# An antibody Fv against a Thermoproteaceae nucleotidyltransferase domain

The starting design was an antibody Fv modelled against a nucleotidyltransferase domain-containing protein from Thermoproteaceae, sitting across a surface loop and the neighbouring strands and helices.

Target: MSYKVPGLEEFPWADYSVEFAILFGSRAGGRLVKGDWDIAVWLSDQDKYADLLTALAKFLNVREELIDLIPLNYRLPCVLIIEIFRHRPVYVRDIERYLDIRFRLQNPCIDFFISRRVLGLGEPPWRL

Starting design: VH: QVQLVQSGAEVKKPGASVKVSCKGSGYSFKFYGMHWVRQAPGQRLEWIGEIDPFHGYTRYNQKFKGRVTLTVDISASTAYMELSSLRSEDTAVYYCARDDENDLKLDIWGQGTLVTVSS VL: DVVMTQSPLSLPVTPGEPASISCRSSQSLLLYYGYDFLNWYLQKPGQSPQLLIYGVSNRASGVPDRFSGSGSGTDFTLKISRVEAEDVGVYYCMQASFDPDTFGQGTKVEIK

Computed backbone of the complex, before any changes:
Amino acid sequence: MSYKVPGLEEFPWADYSVEFAILFGSRAGGRLVKGDWDIAVWLSDQDKYADLLTALAKFLNVREELIDLIPLNYRLPCVLIIEIFRHRPVYVRDIERYLDIRFRLQNPCIDFFISRRVLGLGEPPWRL
Amino acid sequence: QVQLVQSGAEVKKPGASVKVSCKGSGYSFKFYGMHWVRQAPGQRLEWIGEIDPFHGYTRYNQKFKGRVTLTVDISASTAYMELSSLRSEDTAVYYCARDDENDLKLDIWGQGTLVTVSS
Amino acid sequence: DVVMTQSPLSLPVTPGEPASISCRSSQSLLLYYGYDFLNWYLQKPGQSPQLLIYGVSNRASGVPDRFSGSGSGTDFTLKISRVEAEDVGVYYCMQASFDPDTFGQGTKVEIK
């Protein structure tokens, strides 16, 4: 998919300790629908969240309430992880780190899905 | 100066409920998970559950099925653990602990709250 | 539930001697593609637990380099190269790979 949000790749993500950022939801599909901006980020410093949200709102010229900024971590449920990683990132600081984090997040979810469909195994207890 | 400060000791009768508070300071409270762990006298640490204030997810140890409720008041930077239908075996020190969820580590612990359940 | 088993349960030491604590899980802690979420905590007498090691081998901030962790899968080890008097207390391993999070029985380290 070659869709890109104009300019969002030029936002200074690194200034806010962002390792990678992914636009998902309705705006990621190339439809310019009025609604929330759904942005997932891996923050190496969680204390940067408020400054990042403010800077994104200013950059996109929208109120902060229209941005659903989701910090990623290893505790998130699989349905969210799978949805987010259907999309290419708009920013990656280090491709090897992005792939490492992505696979740590995705692979348990993918293995769970395959196991249920192919082998009839139960769900992992920590991912529901 | 990151710290977690818990409410004071409680003495309860069997069948009652207890609600322990844990106030975080010196960090952005809503972006870190909060775990609850207990330790009965002379026993190992036992994980009770976790709440993620930002994402709103909770996990509970099935051992406590239906008796534990974890909540947060983000504006007060305070987490709560409520344990109902208390039994004498629930006598323990209850700890809150902050989860740095990028590394799945409990890096800051509260001072502990002794809950004594006696008839 | 994943059962964490520590050995020994009691470890009397002389200051300056090395110490080694074993932790074994009832199933591999490797999540798909090899991620072990295995931590070590120390509970000093009368205190709350404190984090020593996370992710098998990473020292937490402020933890002296005499503490080291190693292992993979089901077998993990905490080593103290030279035990000091302030190292007494109960050491716990903990896994965070599987729900519920579970702790070992603890290893009481004390001066003999």
């Amino acid at each position: 998919m070659s869709y890109k949000v104009p300019g969002l790749e030029e936002f200074p993500w690194a200034d806010y300790s962002v390792e990678f950022a992914i636009l998902f939801g309705s705006r990621a599909g190339g439809r310019l629908v009025k609604g929330d901006w759904d942005i997932a980020v891996w923050l190496s410093d969680q204390d940067k969240y408020a400054d990042l949200l403010t800077a994104l709102a200013k950059f996109l010229n929208v109120r902060e309430e229209l941005i659903d900024l989701i910090p990623l971590n290893y505790r998130l449920p699989c349905v969210l992880i799978i949805e987010i990683f259907r999309h290419r990132p708009v920013y990656v600081r280090d491709i090897e780190r992005y792939l490492d984090i992505r696979f740590r997040l995705q692979n348990p979810c993918i293995d769970f899905f395959i196991s249920r469909r192919v082998l009839g195994l139960g769900e992992p207890p920590w991912r529901l | 100066q990151v710290q977690l400060v818990q409410s004071g000791a409680e003495v309860k009768k069997p069948g009652a409920s207890v609600k322990v508070s844990c106030k975080g300071s010196g960090y952005s409270f809503k972006f870190y998970g909060m775990h609850w762990v207990r330790q009965a006298p002379g026993q190992r640490l036992e994980w009770i559950g976790e709440i993620d204030p930002f994402h709103g997810y909770t996990r509970y140890n099935q051992k406590f099925k239906g008796r534990v409720t974890l909540t947060v008041d983000i504006s007060a930077s305070t987490a709560y653990m409520e344990l109902s239908s208390l039994r004498s075996e629930d006598t323990a020190v209850y700890y809150c602990a902050r989860d740095d969820e990028n590394d799945l580590k409990l890096d800051i612990w509260g001072q502990g709250t002794l809950v004594t359940v006696s008839s | 539930d994943v059962v964490m088993t520590q050995s020994p349960l009691s470890l009397p030491v002389t200051p300056g001697e090395p110490a080694s604590i074993s932790c074994r899980s009832s199933q591999s802690l490797l999540l798909y593609y090899g991620y072990d979420f295995l931590n070590w905590y120390l509970q000093k007498p009368g205190q709350s637990p404190q984090l020593l090691i996370y992710g098998v081998s990473n020292r937490a901030s402020g933890v002296p380099d005499r503490f080291s962790g190693s292992g993979s899968g089901t077998d993990f080890t905490l080593k103290i190269s030279r035990v000091e008097a302030e190292d007494v207390g109960v050491y716990y391993c903990m896994q965070a790979s599987f729900d519920p999070d579970t702790f070992g029985q603890g290893t009481k380290v004390e001066i003999k």

The structures were all predicted, and every binding outcome was inferred from them without measurement. HC and LC mark the antibody's heavy and light chains, and numbering runs sequentially along each chain.

The first HC loop lay against target Gln46, Asp47 and Tyr49, the second covered Pro71, and the third reached from Trp42 to the loop at Asn73 to Arg75. Target Arg75 formed salt bridges with HC Glu50, HC Asp99 and LC Asp101. To one side, tyrosines of the first LC loop met the target helix bearing Arg104 and Asn107.

## The rim at CDR-L3

Step 1 was LC D99Y, at an aspartate that only grazed target Pro125. The variant was predicted to bind worse than the start, which remained the running best. Its placement on the target was too uncertain to show whether the added bulk or the lost charge mattered.

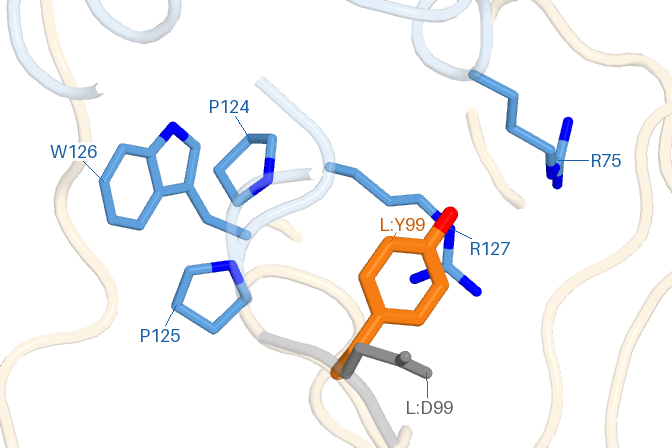
LC D99Y near target Arg75, Pro125 and Arg127, with the old side chain gray, the new one orange and target residues blue. The close-ups each come from a single predicted structure, whose polar contacts are dashed; the text follows the consensus of the predictions, so the two can differ.

## CDR-H2 over target Pro71

Step 2, HC F54Y, added a hydroxyl to a ring that rested against target Tyr49 and Pro71. This was predicted to weaken binding, and the edit was dropped. No reliable pose emerged, but a hydroxyl could be costly in such a nonpolar contact if it shed water without finding a partner.

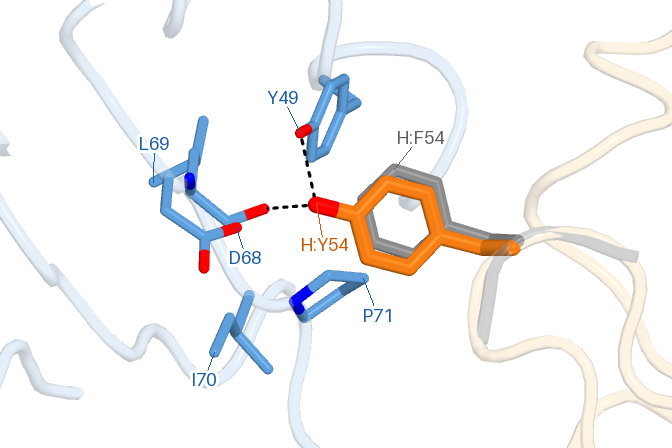
HC F54Y beside target Tyr49, Leu69 and Pro71.

Next door, step 3 made HC H55F. The histidine had hydrogen-bonded to the backbone of target Pro71 while lying against that proline and Leu76. The variant was expected to be a far weaker binder and was set aside. It could not be placed with confidence, but phenylalanine lacks histidine's ring nitrogens, so loss of the hydrogen bond was a plausible cause.

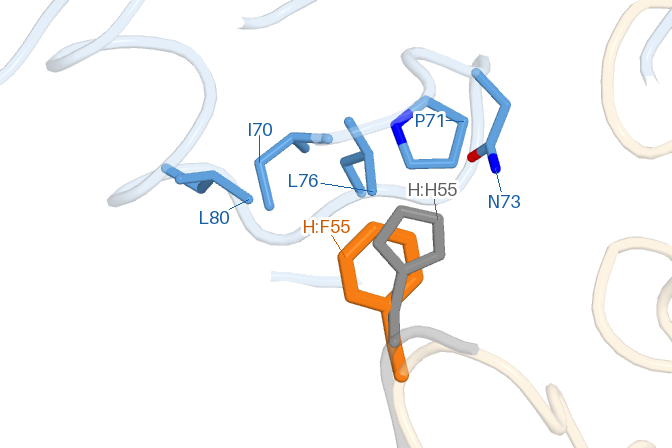
HC H55F with target Pro71, Asn73 and Leu76.

## The target's Arg75 loop and adjacent helix

In step 4, HC L104Y replaced a leucine nestled against target Tyr74 and Arg75. The edit was predicted to diminish binding and was not kept. The new contacts could not be read reliably, though a long, rigid ring may have fitted poorly in a space suited to leucine.

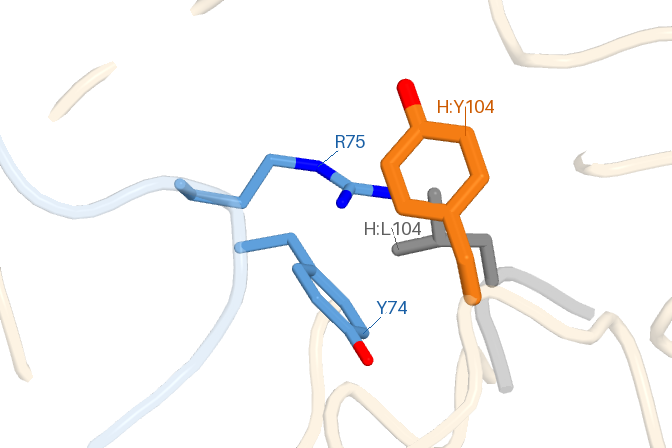
HC L104Y next to target Tyr74 and Arg75.

Step 5, LC Y33S, shortened a side chain that leaned on target Asn107. This variant was predicted to bind worse, so the start was still the running best. The model gave no dependable arrangement, but serine was probably too short to cover the surface that the ring had reached.

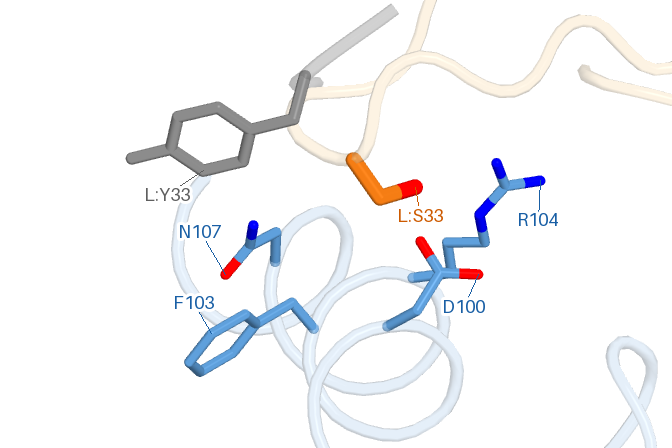
LC Y33S facing target Phe103, Arg104 and Asn107.

Step 6 was HC E101G, removing a side chain that lay against target Asn73 and hydrogen-bonded to it. The edit was predicted to strengthen binding greatly, and the variant became the running best. Glycine only skimmed target Gln46, Leu72 and Asn73. Elsewhere, HC Tyr32 gained packing and a hydrogen bond with target Asp47, while LC Tyr33 came away from Asn107. The benefit was probably indirect: burying the glutamate may have cost more than its hydrogen bond repaid, or glycine may have let the loop settle more comfortably.

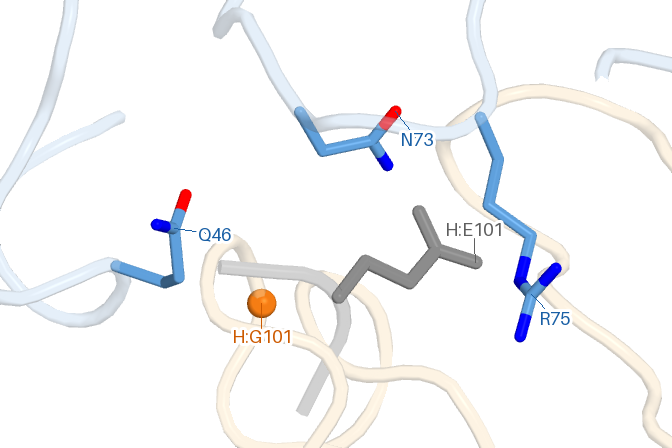
HC E101G among target Gln46, Asn73 and Arg75.

## The short target helix at Gln46 and Tyr49

With HC Gly101 carried forward, step 7 tried HC D100N at an aspartate in marginal contact with target Gln46. Predicted binding was about the same, and the edit was not adopted. Asparagine stayed just as peripheral, although target Arg75 lost its packing with HC Arg59 and its hydrogen bond to the LC Ala96 backbone. The charge here seemed to matter little.

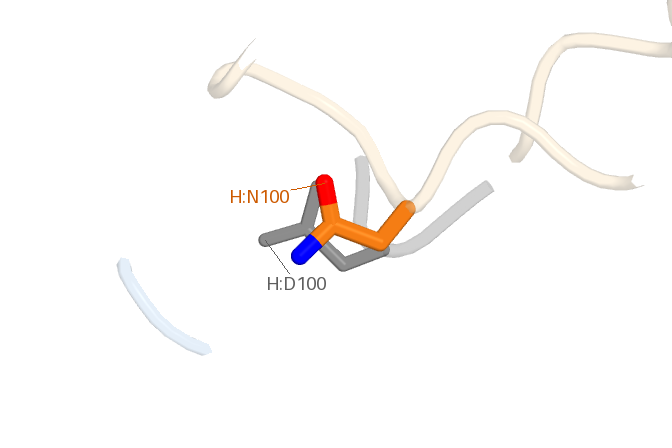
HC D100N, with no target residue near enough to be drawn.

Step 8, HC F31H, exchanged a ring that sat against target Tyr49. The variant was expected to be a stronger binder and took over as the running best. Histidine kept that contact, and LC Tyr33 returned to target Asn107. Meanwhile, HC Ser28 lost a hydrogen bond to target Asp47, and LC Tyr32 left Asp111. A smaller, more polar ring may have suited a partly exposed site, though these mixed changes offered no clear explanation.

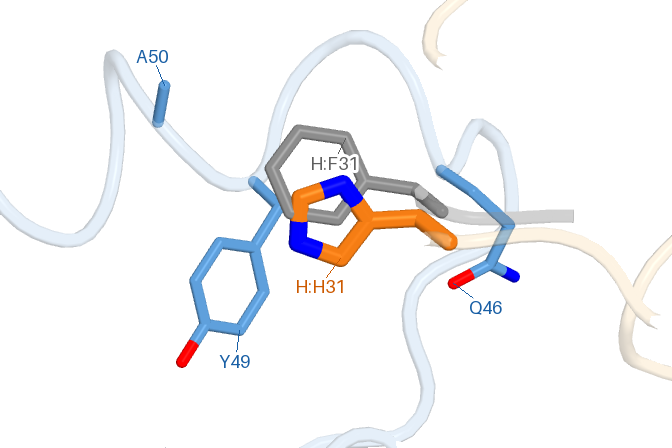
HC F31H alongside target Gln46, Tyr49 and Ala50.

## CDR-L1 and CDR-H3 around target Tyr74

Step 9 added LC L31E to the two retained HC edits, at a leucine that just brushed target Pro108. It was predicted to boost binding substantially, giving a new running best. The glutamate itself made only faint contact with target Asn107, but its neighbours rearranged. LC Tyr32 and Tyr33 gave up their packing on Asn107, and LC Tyr33 settled against target Tyr74, hydrogen-bonding to its backbone. HC Asn102 also gained a hydrogen bond to target Trp42. The gain may have come from this reseating, perhaps helped by longer-range attraction to target arginines, although the glutamate formed no salt bridge.

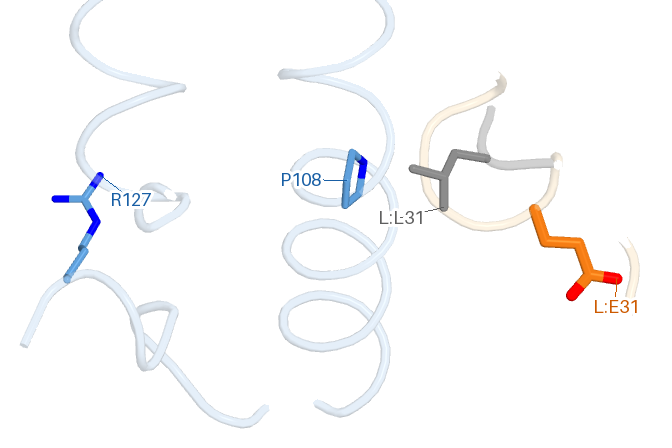
LC L31E with target Pro108 and Arg127.

Step 10 repeated HC D100N on this background, where the aspartate still lay at the fringe of target Gln46. Binding was predicted to be essentially unchanged, and the running best kept its aspartate. Asparagine made the same glancing contact, while HC Asn102 lost its hydrogen bond to target Trp42, suggesting that this bond contributed little alone.

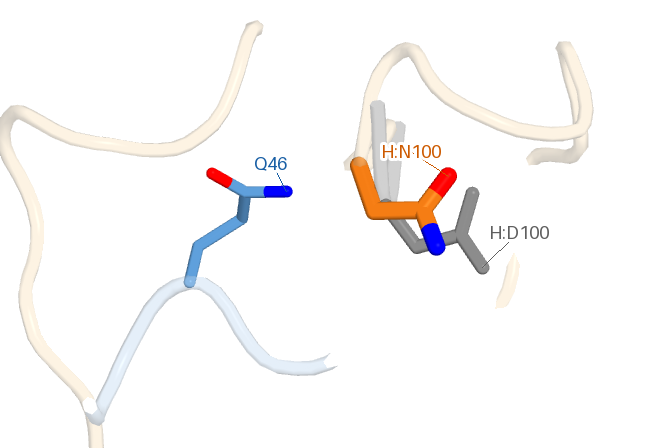
HC D100N near target Gln46.

Step 11 was HC N102W. The asparagine had rested on target Trp42, hydrogen-bonding to it and to the backbone of Leu43. The variant was predicted to bind much worse and was discarded. Tryptophan lay against target Trp42 and Ser44 but made neither hydrogen bond, and HC Tyr57 lost its bond to target Asn73. On this step alone, either the bulk or the missing polar contacts could have been responsible.

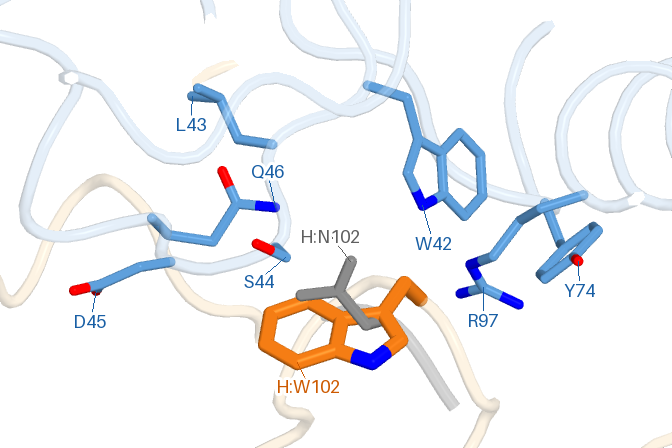
HC N102W among target Trp42, Leu43, Ser44 and Tyr74.

In step 12, LC Y32Q replaced a tyrosine that touched target Pro108 and used its own backbone to hydrogen-bond with Asn107. The variant was expected to bind about equally well, and the running best stood. Glutamine preserved both interactions, presumably because the backbone bond needed no particular side chain and glutamine was long enough to reach the proline.

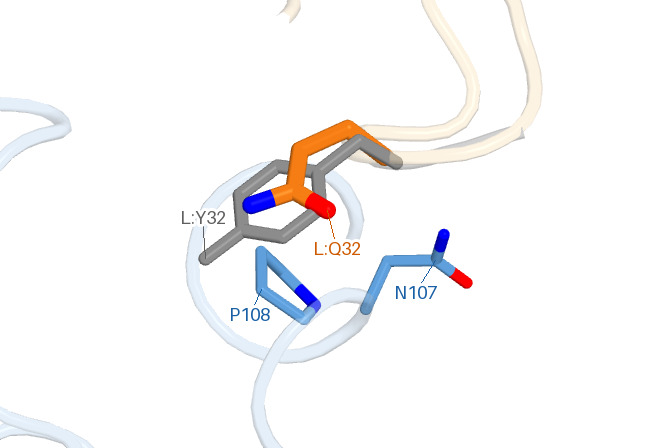
LC Y32Q beside target Asn107 and Pro108.

Step 13, HC N102V, again replaced the asparagine that engaged target Trp42 and the Leu43 backbone. Predicted binding hardly moved, and asparagine was retained. Valine stayed against Trp42 without the hydrogen bonds, and the link from HC Tyr57 to target Asn73 disappeared, while HC Gly101 gained a backbone-to-backbone hydrogen bond with target Tyr74. Since valine shed the same bonds as tryptophan, size became the likelier explanation for step 11, though the new backbone bond may have compensated here.

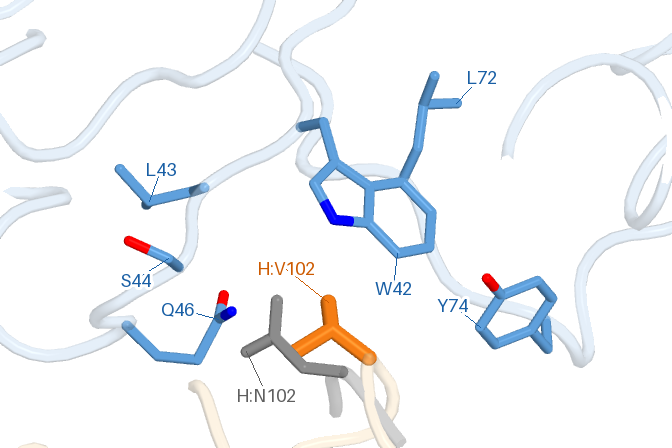
HC N102V with target Trp42, Leu43 and Tyr74.

Step 14 made LC Y35D, at a tyrosine lying along target Arg104. The edit was predicted to weaken binding sharply and was not carried forward. Aspartate kept contact with Arg104 and even formed a salt bridge, and HC Asn102 gained a hydrogen bond to target Gln46. However, hydrogen bonds were lost from HC Tyr57 to target Asn73, HC Asn102 to target Trp42, and the LC Tyr32 backbone to target Asn107. A salt bridge competing with water probably could not replace a broad ring against the arginine, and the scattered losses suggested that the Fv had shifted.

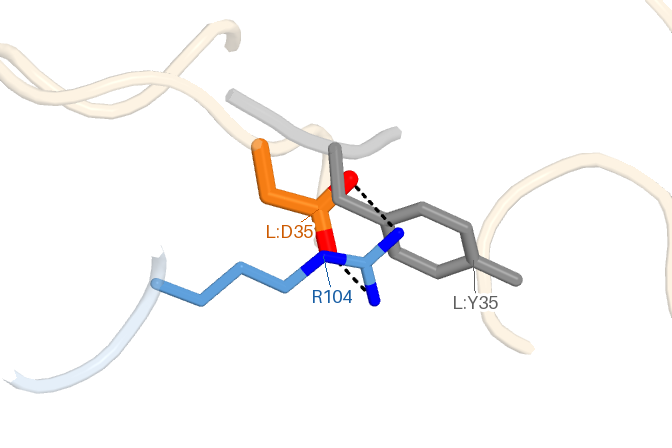
LC Y35D facing target Arg104.

## The interface as a whole

The overall best was the design from step 9, carrying HC F31H, HC E101G and LC L31E. It was predicted to bind far better than the start, with a confidently modelled interface.

Final design: VH: QVQLVQSGAEVKKPGASVKVSCKGSGYSFKHYGMHWVRQAPGQRLEWIGEIDPFHGYTRYNQKFKGRVTLTVDISASTAYMELSSLRSEDTAVYYCARDDGNDLKLDIWGQGTLVTVSS VL: DVVMTQSPLSLPVTPGEPASISCRSSQSLLEYYGYDFLNWYLQKPGQSPQLLIYGVSNRASGVPDRFSGSGSGTDFTLKISRVEAEDVGVYYCMQASFDPDTFGQGTKVEIK

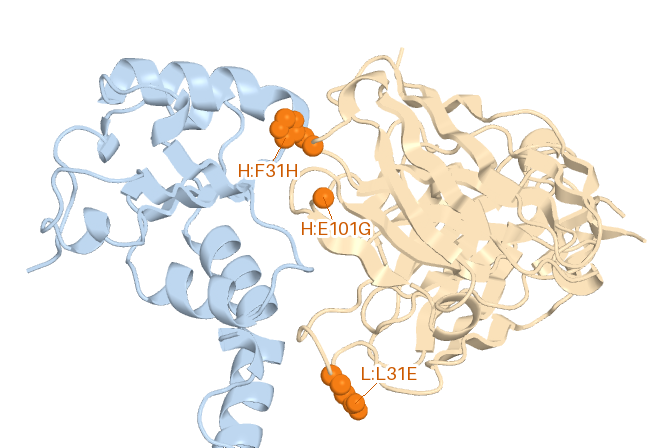
The final complex, with the target pale blue, the binder pale orange and the changes at HC F31H, HC E101G and LC L31E as orange spheres.

The predictions favored a close fit along the target from Pro71 to Leu76: a nonpolar ring at HC Phe54, a hydrogen-bonding ring at HC His55 and an aliphatic side chain at HC Leu104. They also favored aromatics at LC Tyr33 and Tyr35, which together covered target Tyr74, Arg104 and Pro108. LC Asp101 paired with target Arg75 in both the starting and final models, but was never varied.

Around that core, the models preferred glycine to glutamate at HC 101, histidine to phenylalanine at HC 31, and glutamate to leucine at LC 31. They tolerated asparagine at HC 100 and glutamine at LC 32, while HC 102 could be polar or nonpolar provided it stayed compact. The changes to avoid, on these predictions, were extra bulk at HC 54, 102 or 104, tyrosine at LC 99, loss of the polar ring at HC 55, and trading LC Tyr33 or Tyr35 for a short polar residue, even one that offered a salt bridge.